Biochemist: What is the target, and where is its site?

Structural biologist: It is a DM13 domain-containing protein from Spirurina, possibly just one domain of it. The site includes the N-terminal strand, the following loop and a stretch near the C-terminus. Structures and changes in binding are all computed here, with no measurement to confirm them.

Biochemist: The target sequence is: MTYQAVLELKGEPPKRFCCISNPEDPVNGLIPLEYGTQSKPIQVLDSKTLRIPKFIFDGSKPPDAWIFVGKGHLDKEKGRRALVLGRDTWQHHCPLRENYDGSRDLIVRLPDPFNVYDLNYISVFCYEYAVDFGHITFELSPLRTAVPAYIPPIHLKSPPFGGPQIPC

Our first baseline is this 70-residue minibinder: QPKRNRLLLTITEDEDGDIISVTIEDIESGESVFVDMKEHEAYIIPDGYGFTVLIVNRKTGEIKEVTLSN

A model of the two together, with the target as the first chain:
Amino acid sequence: MTYQAVLELKGEPPKRFCCISNPEDPVNGLIPLEYGTQSKPIQVLDSKTLRIPKFIFDGSKPPDAWIFVGKGHLDKEKGRRALVLGRDTWQHHCPLRENYDGSRDLIVRLPDPFNVYDLNYISVFCYEYAVDFGHITFELSPLRTAVPAYIPPIHLKSPPFGGPQIPC
Amino acid sequence: QPKRNRLLLTITEDEDGDIISVTIEDIESGESVFVDMKEHEAYIIPDGYGFTVLIVNRKTGEIKEVTLSN
């Protein structure tokens, strides 16, 4: 069975926001602390999607590292782990264990209920020991910075994220 | 006249109602991309009067980006 649907975004559609930069070094994004953590300035692709360009981080060394986001101060209890498209799914969301050498960007999906306006930080974060390997802080306002609308992903009628969690 | 920001989705379902393919077309430009939804996930991200389609392979995790311009 084949059918058609039209998606129309109303009004003047915003472009992606660039950029969330290190205020002390605006040609870069994540502020490095450990394990070589670095990136170029972070792009906001839509209200729930960020691009971390040229991501550098040696995940082969530390335990339990995540892309971690939250409101206010970095806080193990209040923050949440974000998904990295192409490596993470709702079924399989695991610590960063690879060596990221800056050759590729990360595309990051914010977890419910967060959108980019709810956030004040992104961190490469060891959850087990509450250690920040590198971060950026920011505060976006919908009044000053419009970003593209979030469009829910296209998926099977029986959602592909049903079924049991896959262990790491 | 004012520019529009529209996509046409052509969706094919199997007998169980599962989406097995989608063609995503930017109506104003006529540019399109076909996605085999059995093997991929698709994410549509607006960017001004254009769209970026992220096509994620379910098995390998590889991401293909296709920009549909307007």
């Amino acid at each position: 069975m084949t059918y058609q649907a039209v998606l129309e975004l109303k009004g003047e559609p915003p472009k992606r926001f660039c950029c969330i930069s290190n205020p002390e070094d605006p040609v870069n994004g994540l502020i490095p602390l450990e394990y070589g953590t670095q990136s170029k300035p972070i792009q906001v692709l839509d209200s729930k999607t960020l691009r971390i360009p040229k991501f550098i981080f040696d995940g082969s060394k530390p335990p339990d590292a995540w892309i971690f986001v939250g409101k206010g101060h970095l806080d193990k209890e209040k923050g949440r782990r974000a998904l990295v498209l192409g490596r993470d799914t709702w079924q399989h969301h695991c610590p960063l264990r690879e060596n990221y050498d800056g050759s590729r960007d990360l595309i990051v999906r914010l977890p419910d209920p967060f959108n980019v306006y709810d956030l004040n930080y992104i961190s490469v974060f060891c959850y087990e020991y509450a250690v920040d390997f590198g971060h950026i802080t920011f505060e976006l306002s919908p009044l000053r910075t419009a970003v593209p609308a979030y469009i829910p992903p296209i998926h099977l009628k029986s959602p592909p994220f049903g079924g049991p969690q896959i262990p790491c | 006249q004012p520019k529009r920001n529209r996509l046409l989705l052509t969706i094919t379902e199997d007998e169980d109602g599962d989406i097995i393919s989608v063609t995503i077309e930017d109506i104003e430009s006529g540019e399109s991309v076909f996605v085999d939804m059995k093997e991929h996930e698709a994410y549509i991200i607006p960017d001004g009067y254009g769209f970026t389609v992220l096509i994620v392979n379910r098995k390998t995790g590889e991401i293909k980006e296709v920009t549909l311009s307007n």

What happens with T12Q, D47Q, G48I and L54F in the binder?

Structural biologist: That mutant is predicted to bind more weakly. Binder Gln47 loses aspartate's salt bridge and hydrogen bond to target Arg16, while Ile48 loses glycine's backbone bond to target Pro14. The binder's hydrogen bond to target Thr2 also goes. New contacts from binder Phe54 apparently cannot compensate.

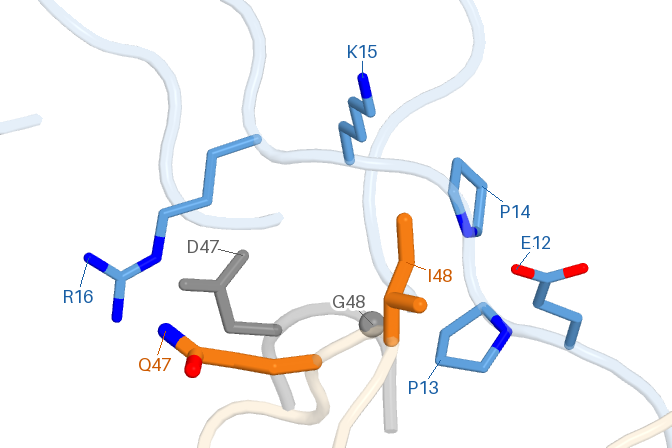
G48I and D47Q near target Pro14 and Arg16, with old side chains gray, new ones orange and target residues blue. Dashes in these pictures mark polar contacts in a single prediction; the text follows the consensus of the predictions, so the two can differ.

Biochemist: How about R6K, L8M, E13I and P46F?

Structural biologist: They are predicted to weaken binding. Binder Pro46 nestles among target Leu9, Pro148 and Ile151, whereas phenylalanine meets Leu9 and Pro13. Its bulk may displace neighboring binder Asp47, which loses a hydrogen bond to target Arg16. Binder Ile13 cannot hydrogen-bond to target Tyr3 as glutamate does.

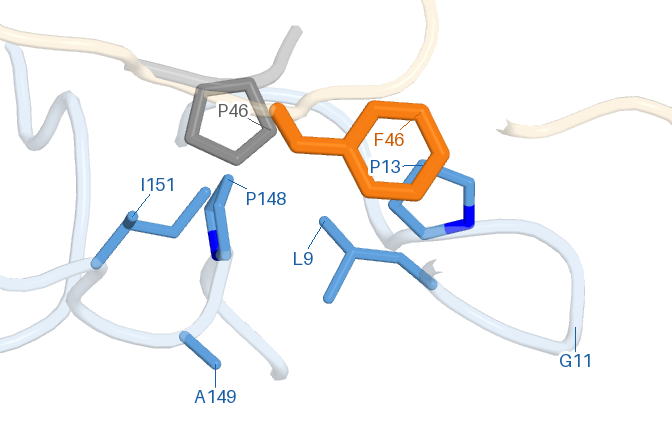
P46F with target Leu9, Pro13, Pro148 and Ile151.

Biochemist: And I11Y, V22L and D47Q?

Structural biologist: Weaker binding is predicted. Binder Tyr11 and Leu22 keep their predecessors' partners. Binder Gln47 hydrogen-bonds to target Arg16 but, being neutral, forms no salt bridge. Hydrogen bonds to target Tyr3 and Pro14 also disappear.

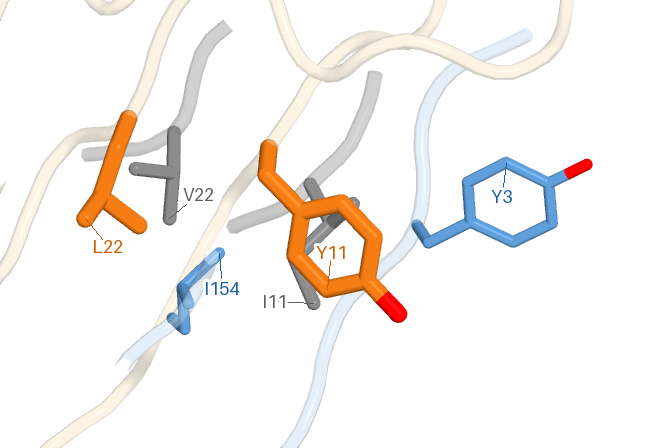
I11Y and V22L with target Tyr3 and Ile154.

Biochemist: What do I11R, I19V, I44Y and P46K do?

Structural biologist: Together they are predicted to weaken binding. Binder Tyr44 adds a hydrogen bond to target His155, but Lys46 leaves target Pro148 and Ile151, and the whole binder shifts. A long, charged side chain probably suits that nonpolar spot poorly.

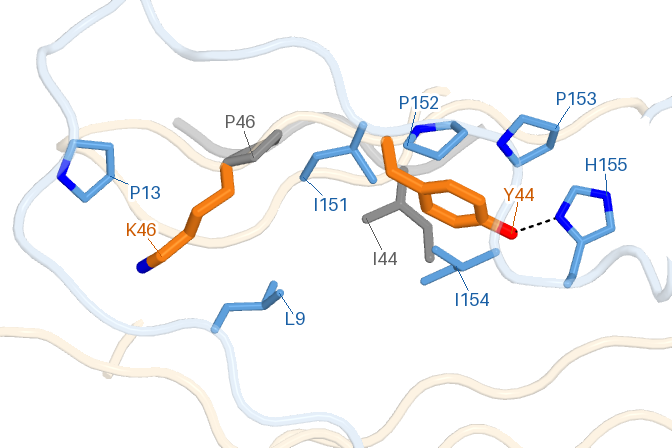
I44Y and P46K with target Leu9, Ile151 and His155.

Biochemist: What about R6K, I11Q, D18N and D47I?

Structural biologist: This mutant is predicted to bind far more weakly. Binder Ile47 offers target Arg16 neither charge nor a side-chain hydrogen bond. Binder Gln11 keeps its backbone pairing with target Tyr3 but loses isoleucine's packing against it. Hydrogen bonds to target Thr2, Pro14 and Ser158 go too.

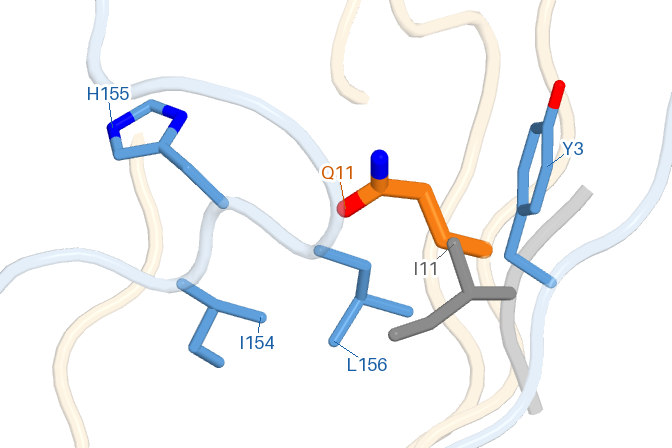
I11Q with target Tyr3 and Leu156.

Biochemist: And E13I, D16F, A42G and E65A?

Structural biologist: The prediction is weaker binding. Binder Ile13 retains the backbone bond to target Met1 but loses both the hydrogen bond and the packing with Tyr3. Binder Ala65 gives up the salt bridge to target Arg51, and Phe16 finds no lasting partner.

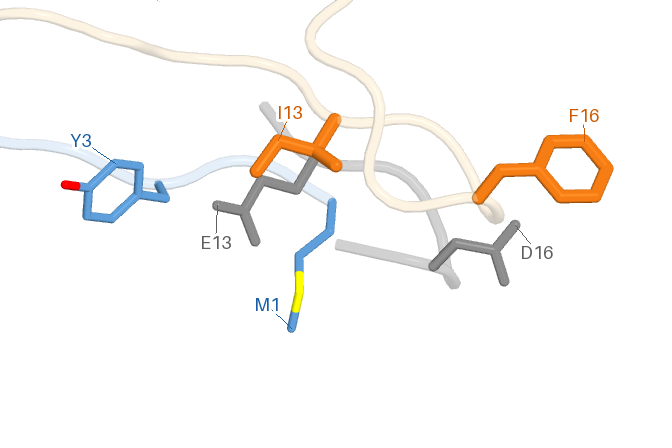
E13I and D16F with target Met1 and Tyr3.

Biochemist: How does the mutant with R4E, N5D, D47T and E65K fare?

Structural biologist: It is predicted to bind much more weakly. Three salt bridges vanish, and two become likely repulsions: binder Glu4 lies near target Glu8, and binder Lys65 near target Arg51. Binder Thr47 no longer holds target Arg16.

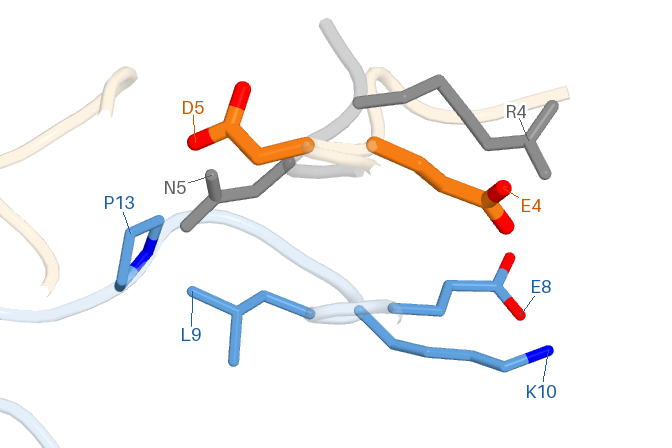
N5D and R4E with target Glu8 and Leu9.

Biochemist: What comes of R6L, D47A and I63K?

Structural biologist: A large loss in binding is predicted. Binder Ala47 is too short and nonpolar to pair with target Arg16, and the neighboring backbone bond to target Pro14 goes. Binder Lys63 only brushes target Leu85, where isoleucine makes a hydrophobic contact.

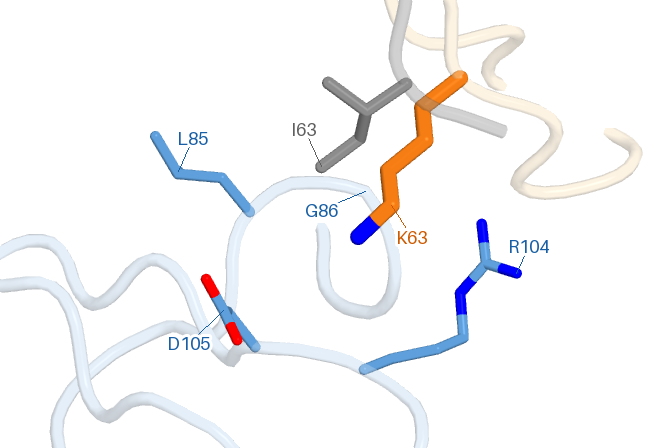
I63K with target Leu85 and Asp105.

Biochemist: And L7Y, I27M, D47Q and I63L?

Structural biologist: These are predicted to weaken binding greatly. Binder Tyr7 gains target Ile151, and binder Leu63 trades target Leu85 for Ile107. Binder Gln47 again lacks the salt bridge, and the bond to target Pro14 is lost. Other D47Q mutants suffer less, so the accompanying edits probably matter too.

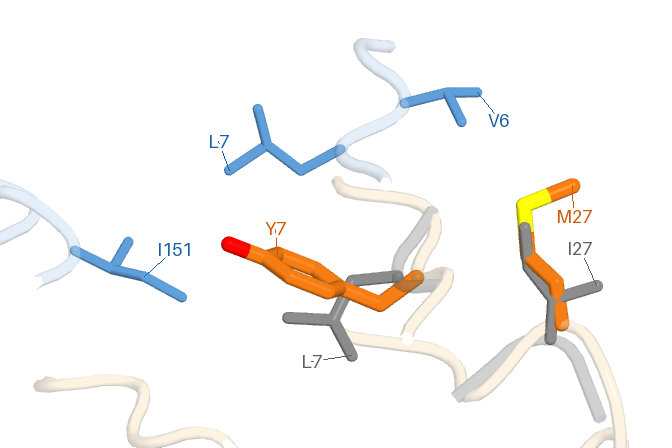
L7Y and I27M with target Val6, Leu7 and Ile151.

Biochemist: What about R6K, L9I, E13Q and G48E?

Structural biologist: That combination is predicted to bind more weakly. Binder Glu48 exchanges glycine's bond to target Pro14 for one to the backbone of target Arg16, a contact binder Asp47 loses. Binder Gln13 drops the hydrogen bond to target Tyr3, while Ile9 simply preserves the strand pairing.

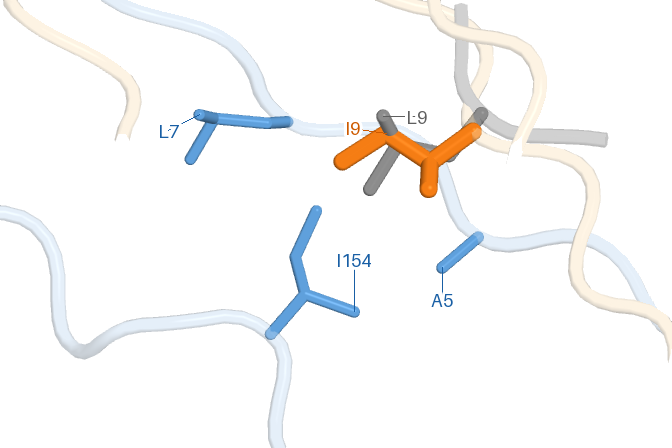
L9I with target Ala5, Leu7 and Ile154.

Biochemist: How do L9F, D18N and E65Q turn out?

Structural biologist: They are predicted to strengthen binding, and all three enter the baseline. Binder Phe9 keeps leucine's backbone bond to target Ala5 and also reaches Ile154, while binder Phe51 gains target Ile151. This hydrophobic packing plausibly outweighs the hydrogen bond to target Ser158 and salt bridge to target Arg51 that the other two edits surrender.

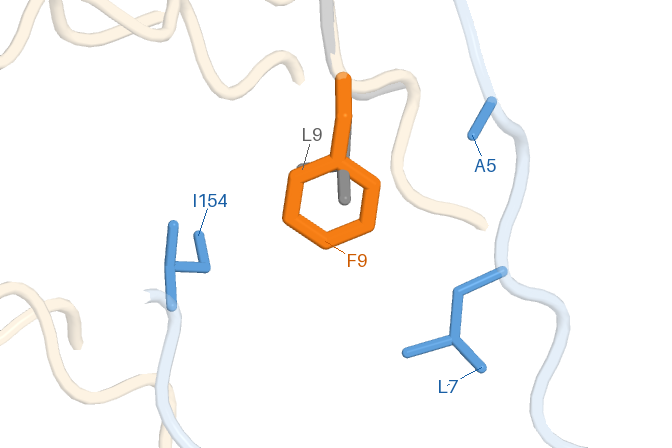
L9F with target Ala5, Leu7 and Ile154.

Biochemist: From there, what do F9L, T10N and N18Q do?

Structural biologist: Binding is predicted to weaken. Back at leucine, binder position 9 no longer reaches target Ile154, consistent with the ring being useful. However, binder Asn10 also loses threonine's hydrogen bond to target Gln4, so the causes cannot be separated.

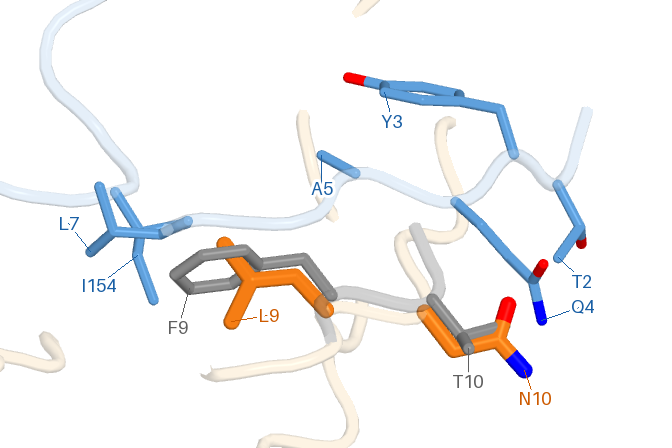
F9L and T10N with target Gln4, Ala5 and Ile154.

Biochemist: And E13P, A42L, D47E and F51I?

Structural biologist: The mutant is predicted to bind far more weakly. Binder Pro13, which has no backbone NH, loses the bonds to target Met1 and Tyr3. Binder Glu47 keeps the salt bridge to target Arg16 but not the hydrogen bond to its backbone. Binder Ile51 largely withdraws from target Leu9 and Ile151.

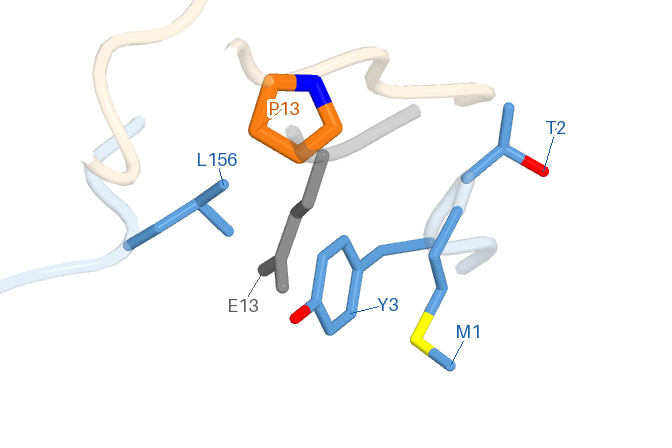
E13P with target Met1, Tyr3 and Leu156.

Biochemist: What happens with P46T, D47E and Y49L?

Structural biologist: Much weaker binding is predicted. Binder Glu47 again keeps only the salt bridge, suggesting that length matters alongside charge. Binder Thr46 leaves target Pro148 and Ile151, and binder Leu49 loses tyrosine's hydrogen bond to target Glu12 and its contact with Pro13.

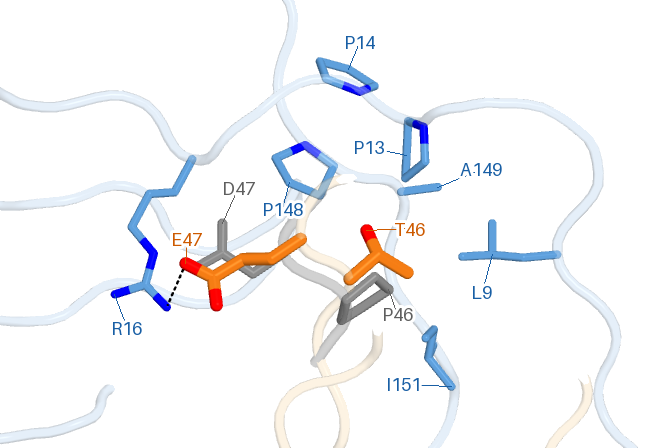
P46T and D47E with target Leu9, Arg16 and Pro148.

Biochemist: How about A42L, Y49I and F51I?

Structural biologist: They are predicted to weaken binding sharply, even with binder Asp47 intact. Binder Leu42 gains contact with target Ile154, but neither isoleucine engages the target consistently. The aromatic rings probably supply the reach needed for target Glu12, Pro13, Leu9 and Ile151.

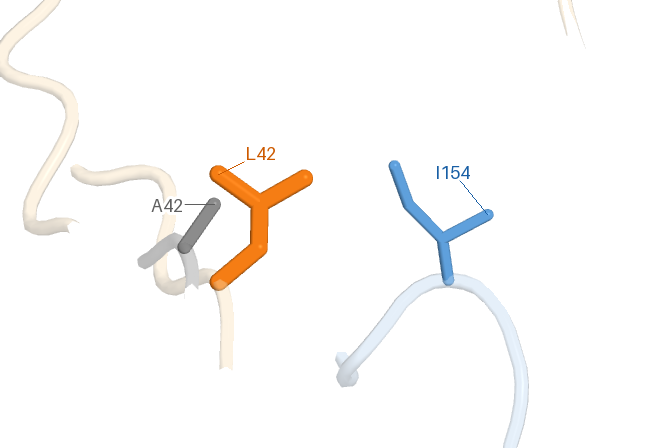
A42L with target Ile154.

Biochemist: And D26K, P46A, G50D and Q65E?

Structural biologist: This mutant is predicted to bind more tightly and becomes the baseline, with all four edits. Binder Glu65 restores the salt bridge to target Arg51, a plausible contributor. Binder Ala46 touches proline's former partners only lightly, while binder Ile24 and Ile45 gain target Ile154 and Thr49, respectively. Binder Lys26 and Asp50 have no persistent target contacts to explain any effect.

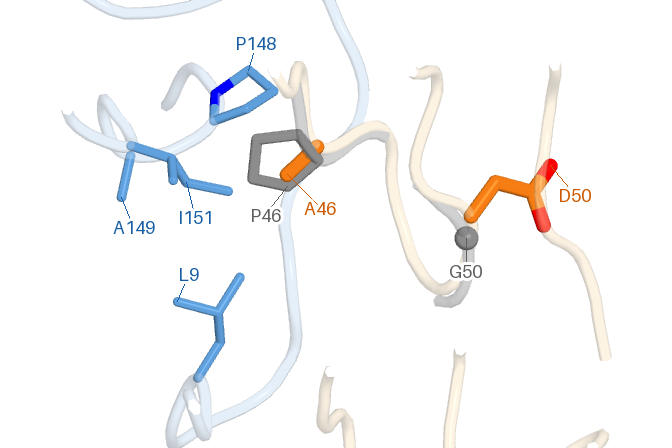
P46A and G50D with target Leu9, Pro148 and Ile151.

Biochemist: What do I11L, E13F and L54Y change?

Structural biologist: Predicted binding is essentially unchanged, so the baseline stays. Binder Leu11 preserves isoleucine's contacts. Binder Phe13 loses glutamate's interactions with target Tyr3, but binder Tyr54 hydrogen-bonds to target Arg51 and lies against Ile107. The gains and losses may cancel.

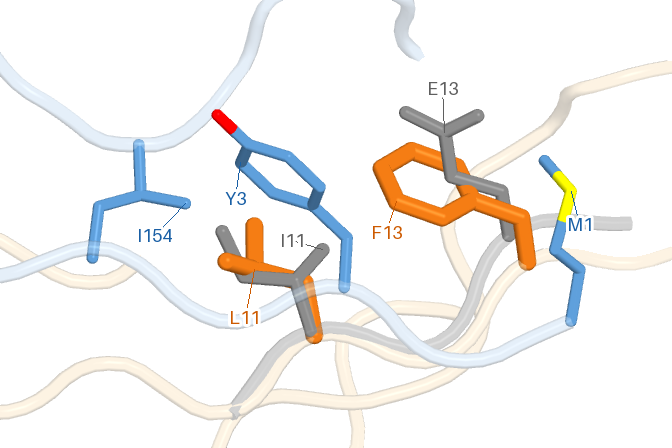
I11L and E13F with target Met1, Tyr3 and Ile154.

Biochemist: And R4L, I45L and G61L?

Structural biologist: These are predicted to weaken binding. Binder Leu4 cannot make arginine's salt bridge to target Glu8. Binder Leu45 swaps target Thr49 for Pro148, and its neighbors lose target Pro153 and Ile151. New contacts from binder Leu61 to target Gly86 and Arg87 seem insufficient.

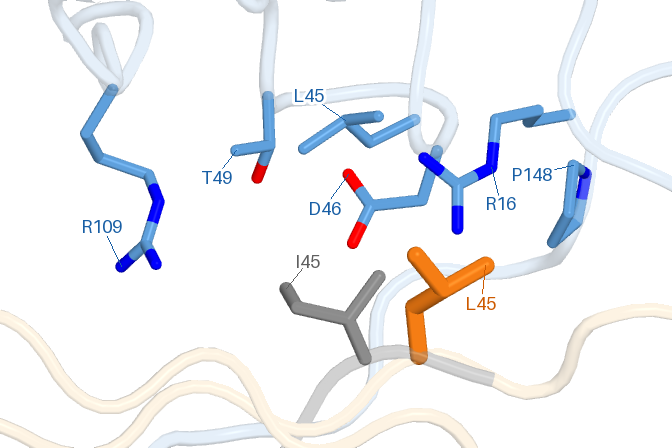
I45L with target Leu45, Thr49 and Pro148.

Biochemist: Which design is best overall?

Structural biologist: The one carrying L9F, D18N, D26K, P46A and G50D, with binder Glu65 restored. Its interface is confidently modelled, and it is predicted to bind more tightly than the start: QPKRNRLLFTITEDEDGNIISVTIEKIESGESVFVDMKEHEAYIIADGYDFTVLIVNRKTGEIKEVTLSN

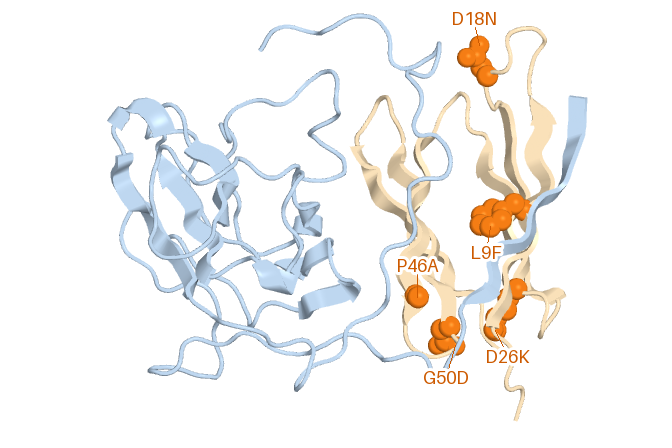
The final complex, with the target pale blue, the binder pale orange and side chains that differ from the start as orange spheres.

Biochemist: So what does this target want from a binder?

Structural biologist: Edits come in groups, so individual preferences are inferences. The predictions favor a strand whose backbone pairs with the target's first strand through binder positions 5, 7, 9, 11 and 13, with binder Thr10 hydrogen-bonding to target Gln4. They favor hydrophobic cover for target Leu9, Ile151 and Ile154 from binder Phe9, Ile44 and Phe51, and for target Leu85 from binder Ile63.

At the target's loop, they favor binder Asp47 against target Arg16: every mutant replacing it is predicted to bind more weakly, even with glutamate. Nearby, the binder does best with alanine or proline at 46, glycine at 48 and tyrosine at 49. Binder Arg4 and Glu65 complement target Glu8 and Arg51, although the latter pairing can be lost in a mutant that still improves.

The predictions argue against reversing those charges, putting proline at binder position 13, placing bulky residues at 46, or trading the rings at 49 and 51 for aliphatic side chains.